A minibinder at the loop and strand surface of the DsbD N-terminal domain

The binder covers a patch of loops and adjoining strands on the target, a bacterial protein containing the N-terminal domain of the thiol:disulfide interchange protein DsbD. The loops present tryptophan, histidine, aliphatic and acidic side chains, and the strands add arginines.

Target sequence: MRMKLYLISLLLIVIPLMESHAGEADVVAVKVVAQQEDTYRFDVTVSHQDEGWKHYADKWDIVGPDGTVFGTRTLLHPHVDEQPFERSLSGVKIPKDIQQITVRAHDLVHQYGGKVMVVTLP

Starting 68-residue helical binder: PPPPSTPADDEEYADNNPEYGEEVLRLIAELRRLLYPDGNVPYDIEDMIAREAYRYMRREIRRRRLQQ

Predicted starting complex, target first:
């Protein structure tokens, strides 16, 4: 009886430690393609352990060097099984004098705390 | 009929058509309330509810177009 209780307790401790990476919404890939004059299509891949409506990746932003947000893609609902996942935003207007932008992902708990990607515009 | 649309296709359409996106969110909330009135929706069910909401909305849009 005591031996089984120790094994069950050890298993429970190990399981939470194996899941320690849940938290921030990470940008794991970005593809940018020039469209019309000064507009771009972004294909952005986010990784986040979505846990339902109280904790999910709910948007990602395209941000200039001074903090100006040029576009936001809303992620309308949780994606618990579809991870990582790619979504797109087209027609993003970015001034010609901006050559680099940052893509950042947001979740309801950690906000913009995850990995970002800096991208040079084509 | 074409194959089922991907989740990305449905969500891109909702992003480009805010009224559709709002109806999808309202339907998701209604389905969650009807199926899980105490609000405790299992994590693995959340994606299924969203897919059913999109499937209903695609049929509803077609129905409305045929009536117009």
């Amino acid at each position: 009886m005591r031996m089984k209780l120790y094994l069950i307790s050890l298993l429970l401790i190990v399981i939470p430690l194996m899941e320690s990476h849940a938290g921030e919404a990470d940008v794991v890939a970005v593809k940018v393609v020039a469209q019309q004059e000064d507009t771009y299509r972004f294909d952005v891949t986010v990784s986040h352990q979505d846990e339902g409506w109280k904790h999910y990746a709910d948007k990602w932003d395209i941000v200039g060097p001074d903090g100006t947000v040029f576009g936001t893609r809303t992620l309308l609902h949780p994606h618990v099984d579809e991870q990582p996942f790619e979504r797109s935003l087209s027609g993003v207007k970015i001034p010609k004098d901006i050559q680099q932008i940052t893509v950042r992902a947001h979740d309801l708990v950690h906000q913009y705390g995850g990995k970002v990607m800096v991208v040079t515009l084509p | 009929p074409p194959p089922p649309s991907t989740p990305a296709d449905d969500e891109e359409y909702a992003d480009n058509n805010p009224e559709y996106g709002e109806e999808v969110l309202r339907l998701i909330a209604e389905l969650r309330r009807l199926l899980y009135p105490d609000g405790n929706v299992p994590y693995d069910i959340e994606d299924m509810i969203a897919r059913e909401a999109y499937r209903y909305m695609r049929r509803e849009i077609r129905r409305r177009r045929l009536q117009q």

All structures are computed, and the effect of each mutation is inferred from the predicted interface rather than measured. Each step mutates the binder and is compared with the incumbent, the best design so far.

Step 1. p.Gly21Met adds a side chain in helix 2, where glycine only grazes target Leu76. The mutation is predicted to weaken binding. The variant has no reliable placement on the target, so contacts cannot explain the result.

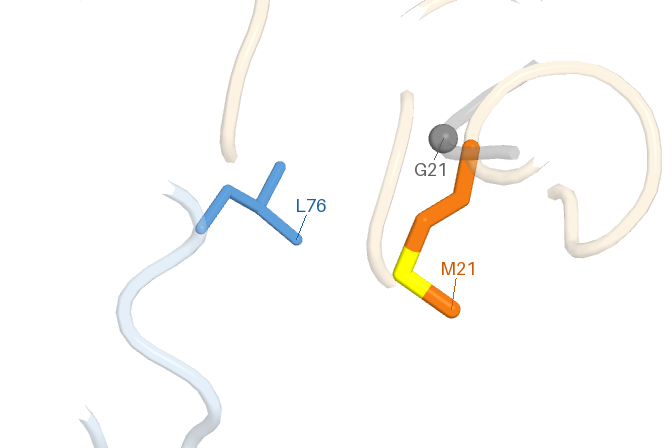
p.Gly21Met near target Leu76, with the old residue gray, the new one orange and target residues blue. Only one of the repeated predictions is pictured each time, with dashes for its possible hydrogen bonds; some don't hold up in repeat predictions, and the text doesn't count them.

Step 2. p.Pro7Val replaces a helix 1 proline that has no consistent target contact. This is expected to hurt. The binding mode becomes uncertain, perhaps because proline helps shape the start of the helix.

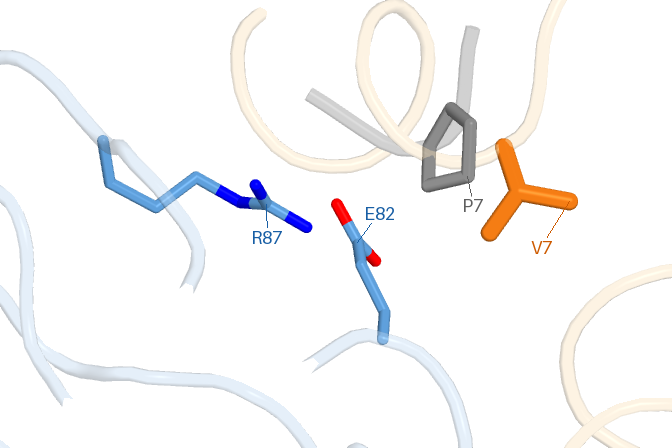
p.Pro7Val with target Glu82 and Arg87.

Step 3. p.Glu11Gln/p.Leu25Met alters helices 1 and 2. Glu11 hydrogen-bonds to target His77 and His79 and forms a salt bridge with Arg87, while Leu25 rests against target Trp53 and Leu76. Together the mutations are predicted to weaken binding. No dependable complex emerges; the lost charge may matter, but the two effects cannot be separated.

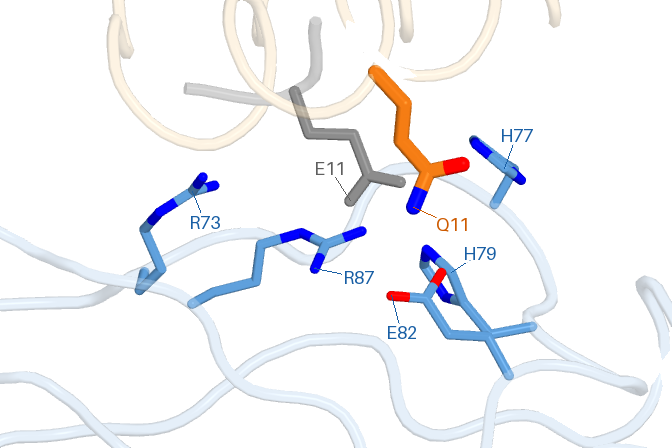
p.Glu11Gln with target His77, His79 and Arg87.

Step 4. p.Ile28Asn changes a helix 2 residue lying against target Trp53 and His77. The substitution is expected to hurt. Placement is unresolved, plausibly because a small amide covers these rings less well than isoleucine.

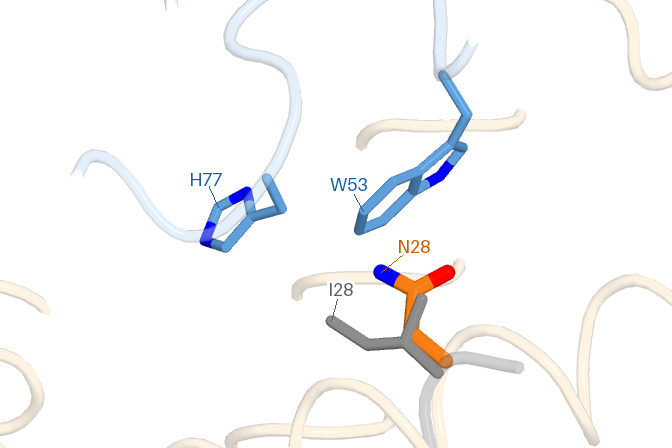
p.Ile28Asn overlaid on the earlier pose, with target Trp53 and His77.

Step 5. p.Asp47Ile/p.Ala50Leu makes helix 3 more hydrophobic. Asp47 hydrogen-bonds to the backbone of target Val80 and Asp81, and Ala50 touches target His77. The pair is predicted to weaken binding. With no trustworthy pose, lost hydrogen bonds and crowding both remain possible causes.

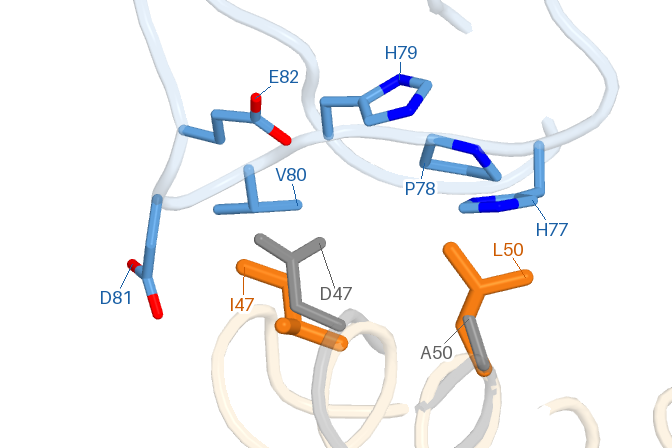
p.Asp47Ile/p.Ala50Leu overlaid on the earlier pose, with target His77 through Glu82.

Step 6. p.Glu11Ala/p.Tyr43Glu removes the carboxylate paired with target Arg87 and replaces a helix 3 ring that contacts target Glu51 and Val80. These mutations are expected to hurt, and the starting design remains the incumbent. The variant docks ambiguously; either the missing salt bridge or a new acid near target Glu51 could contribute.

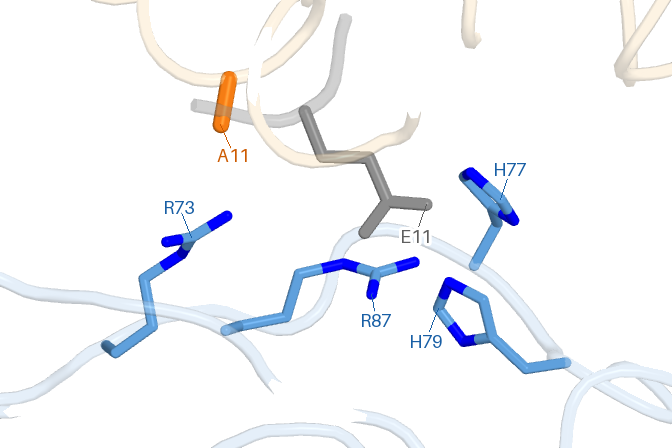
p.Glu11Ala overlaid on the earlier pose, with target His77, His79 and Arg87.

Step 7. p.Glu12Asp shortens a helix 1 acid that only brushes target Arg41 and Arg73. It is predicted to strengthen binding greatly, and the variant becomes the incumbent. Asp12 forms a salt bridge with target Arg73. Since the charge is unchanged, the gain probably comes from a shorter, less flexible side chain positioning it better.

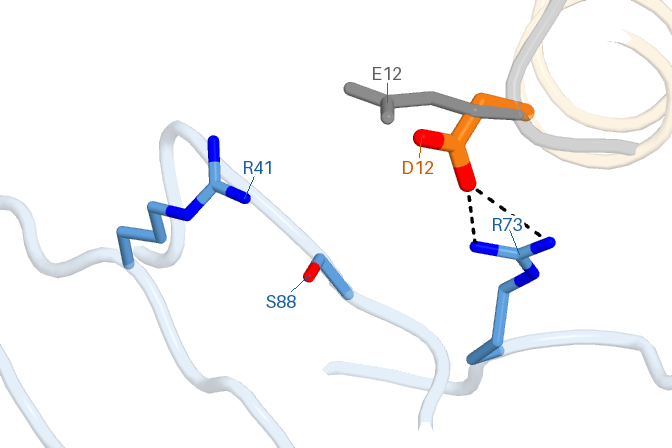
p.Glu12Asp with target Arg41, Arg73 and Ser88.

Step 8. p.Ala50Tyr puts a ring where a methyl group meets target His77. This is expected to hurt badly. No convincing pose results, suggesting that the site has little room, which would also fit the leucine in step 5.

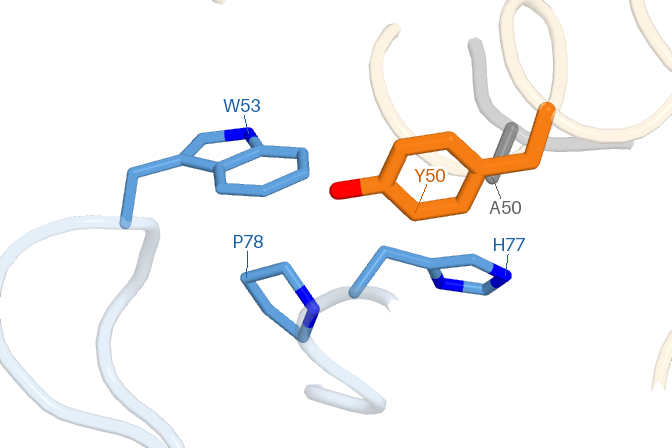
p.Ala50Tyr with target Trp53, His77 and Pro78.

Step 9. p.Asp15Ile replaces a helix 1 acid that, in the incumbent, pairs with target Arg73 and hydrogen-bonds to the backbone of target Thr74. The mutation is expected to help and is carried forward. Ile15 lies against target Arg73, Thr74 and Leu76, although the backbone of binder Glu11 loses a hydrogen bond to Arg73. With binder Asp12 already pairing with that arginine, nonpolar packing may be worth more than a second charge.

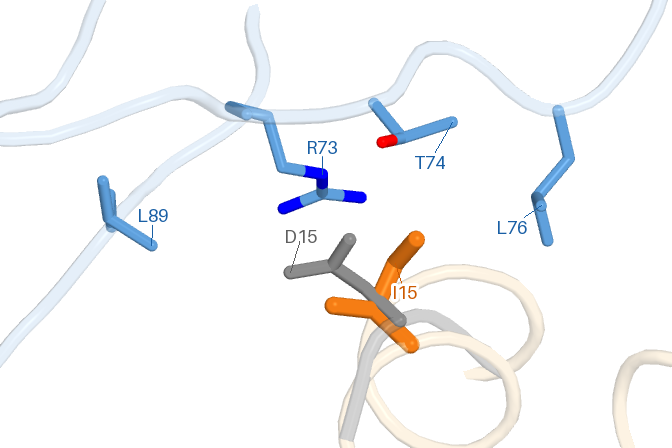
p.Asp15Ile with target Arg73, Thr74 and Leu76.

Step 10. p.Asp12Pro/p.Asp44His changes the partner of target Arg73 and a helix 3 residue in marginal contact with target Asp81. The combination is predicted to weaken binding sharply. The complex is poorly defined. Proline cannot form the salt bridge and may distort helix 1, though its effect is not isolated.

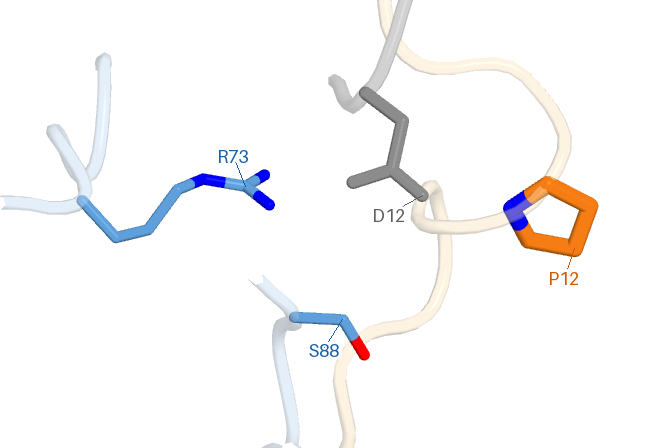
p.Asp12Pro overlaid on the earlier pose, with target Arg73 and Ser88.

Step 11. p.Glu11Lys reverses a charge that engages target His77, His79 and Arg87 but also lies near the acidic Glu82. The reversal is expected to hurt severely. The binder adopts a different pose, with Lys11 against target Tyr56, Thr74 and Leu76 and hydrogen-bonded to the backbone of Asp58 and Leu75. The original pairing apparently outweighs any repulsion from target Glu82.

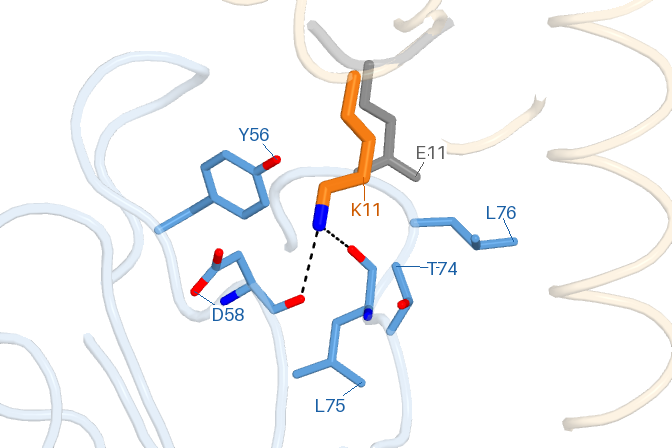
p.Glu11Lys with target Tyr56, Asp58 and Thr74 through Leu76, the old binder overlaid on the new pose.

Step 12. p.Tyr43Leu/p.Tyr54His exchanges two helix 3 tyrosines. Tyr43 now touches only target Glu51, while Tyr54 packs against and hydrogen-bonds to target His77. The pair is predicted to strengthen binding, and both mutations enter the incumbent. Leu43 reaches target Val80 as well as Glu51, and His54 keeps the hydrogen bond. Smaller side chains may fit these loops better, but neither can be credited alone.

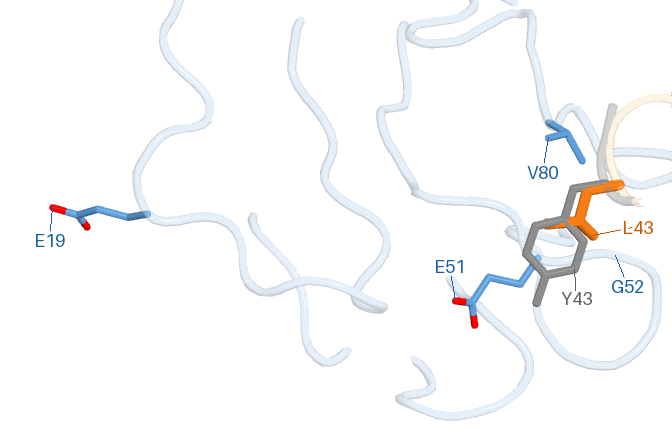
p.Tyr43Leu with target Glu51, Gly52 and Val80.

Step 13. p.Ala8Leu/p.Ile28Glu enlarges a helix 1 residue touching target Arg87 and puts a charge in place of the isoleucine against target Trp53 and His77. This is expected to hurt considerably. No pose is well supported. A polar residue at position 28 may again be unsuitable, although Leu8 could also interfere.

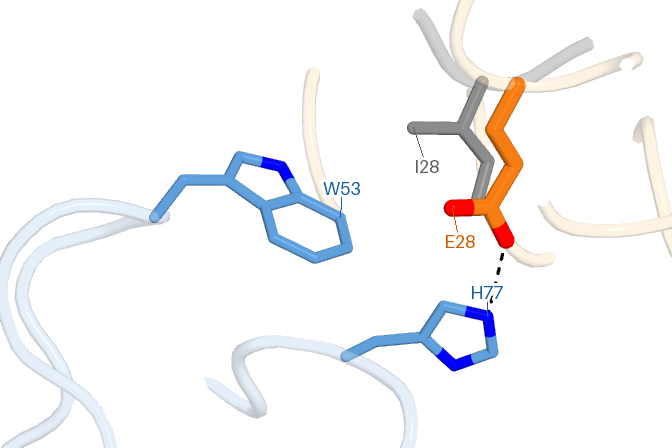
p.Ile28Glu with target Trp53 and His77.

Step 14. p.Glu46Met replaces the helix 3 acid that hydrogen-bonds to target Trp53. Predicted binding is essentially unchanged, so the incumbent stays. Met46 contacts target Val80 instead. Binder Glu11 shifts its packing from target His79 to His77, and binder Asp47 gains packing against target Asp81 and a hydrogen bond to the Glu82 backbone. Gains and losses seem to cancel.

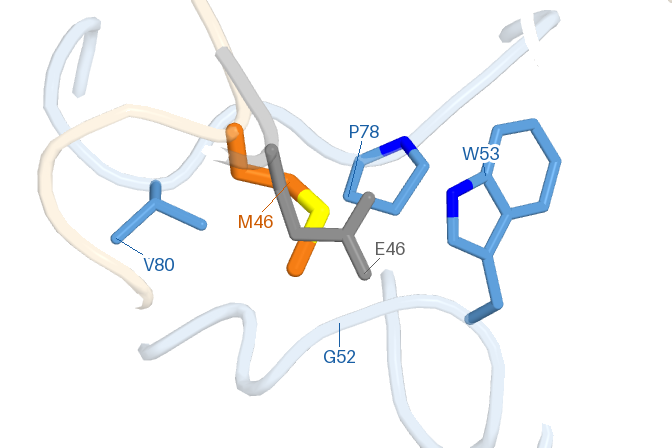
p.Glu46Met with target Trp53, Pro78 and Val80.

Step 15. p.Ile15Lys introduces a positive charge where isoleucine rests on target Thr74. It is predicted to weaken binding markedly. The binder sits differently, with Lys15 against target Tyr56 and Leu108, possibly because target Arg73 repels lysine at the original site.

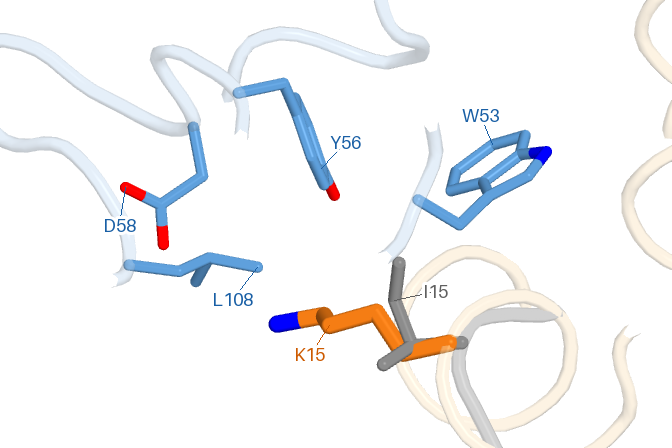
p.Ile15Lys with target Tyr56 and Leu108, the old binder overlaid on the new pose.

Step 16. p.Glu11Ala/p.Tyr20Ala truncates the partner of target His79 and Arg87, along with a helix 2 tyrosine that makes no persistent target contact. The mutations are expected to hurt greatly. Placement is uncertain. The result agrees with the other Glu11 replacements, but Tyr20 might also support the binder's fold.

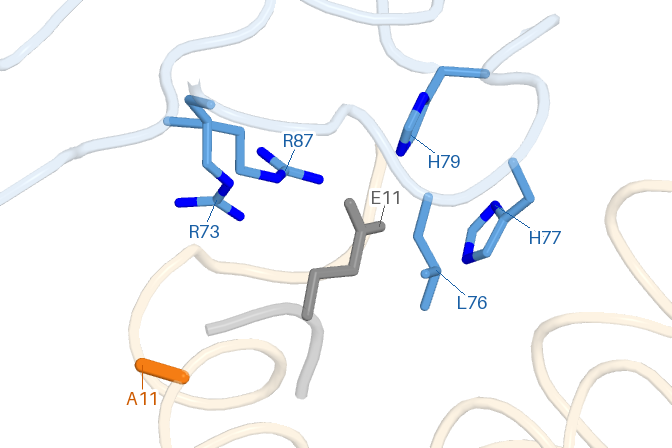
p.Glu11Ala overlaid on the earlier pose, with target Arg73, His79 and Arg87.

Step 17. p.Asp47Tyr replaces the acid that lies against target His79 and Val80 and hydrogen-bonds to the backbone of Val80 and Asp81. Tyrosine is predicted to weaken binding substantially. It contacts target His79, Asp81 and Glu82 and hydrogen-bonds to Glu82, which apparently cannot make up for the lost backbone bonds.

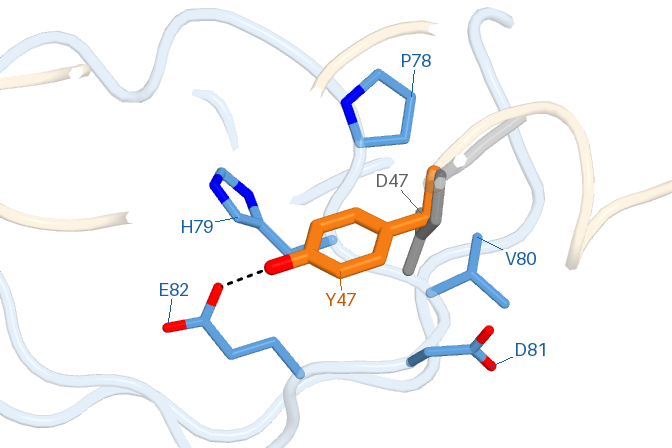
p.Asp47Tyr with target Pro78 through Glu82.

Step 18. p.Asp47Lys reverses the charge of the same backbone-binding residue, which sits close to the acidic target Asp81. This is expected to hurt badly. The pose shifts and Lys47 meets target Glu51 and Val80. New contacts form elsewhere, but binder Ile28, Leu43 and Glu46 lose theirs with target His77, Val80 and Trp53, respectively. Accepting backbone hydrogen bonds probably matters more here than complementing the nearby charge.

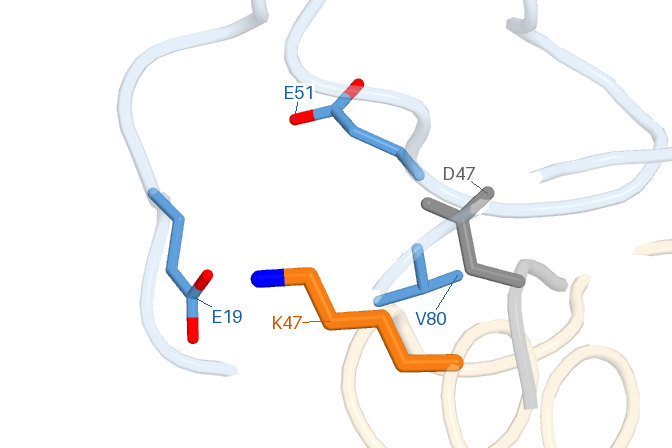
p.Asp47Lys with target Glu51 and Val80, the old binder overlaid on the new pose.

The best design in the series is the incumbent from step 12. It carries p.Glu12Asp/p.Asp15Ile/p.Tyr43Leu/p.Tyr54His, has a confidently modelled interface, and is predicted to bind far better than the starting design.

Final sequence: PPPPSTPADDEDYAINNPEYGEEVLRLIAELRRLLYPDGNVPLDIEDMIAREAHRYMRREIRRRRLQQ

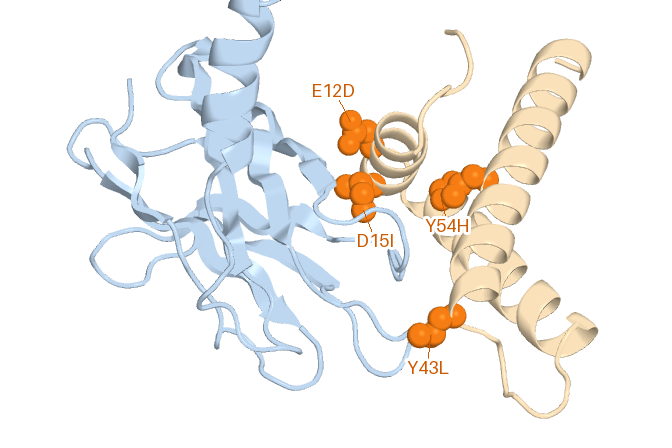
The final complex, with the target pale blue, the binder pale orange and side chains that differ from the start as orange spheres.

On binder helix 1, the predictions favor two well-placed acids: Glu11 for target His79 and Arg87, and the short Asp12 for target Arg73. Beside them, they favor nonpolar Ile15 against target Thr74. On helix 2, hydrophobic Ile28 is preferred over target Trp53 and His77.

On helix 3, they favor Asp47 for the backbone of target Val80 and Asp81, and a small residue at position 50 against target His77. Leu43 and His54 are supported as a pair, while position 46 accepts either glutamate or methionine. The predictions argue against lysine at binder positions 11, 15 and 47, polar residues at 28, bulk at 47 or 50, and assuming that residues with little target contact, such as Pro7 and Gly21, are free to change.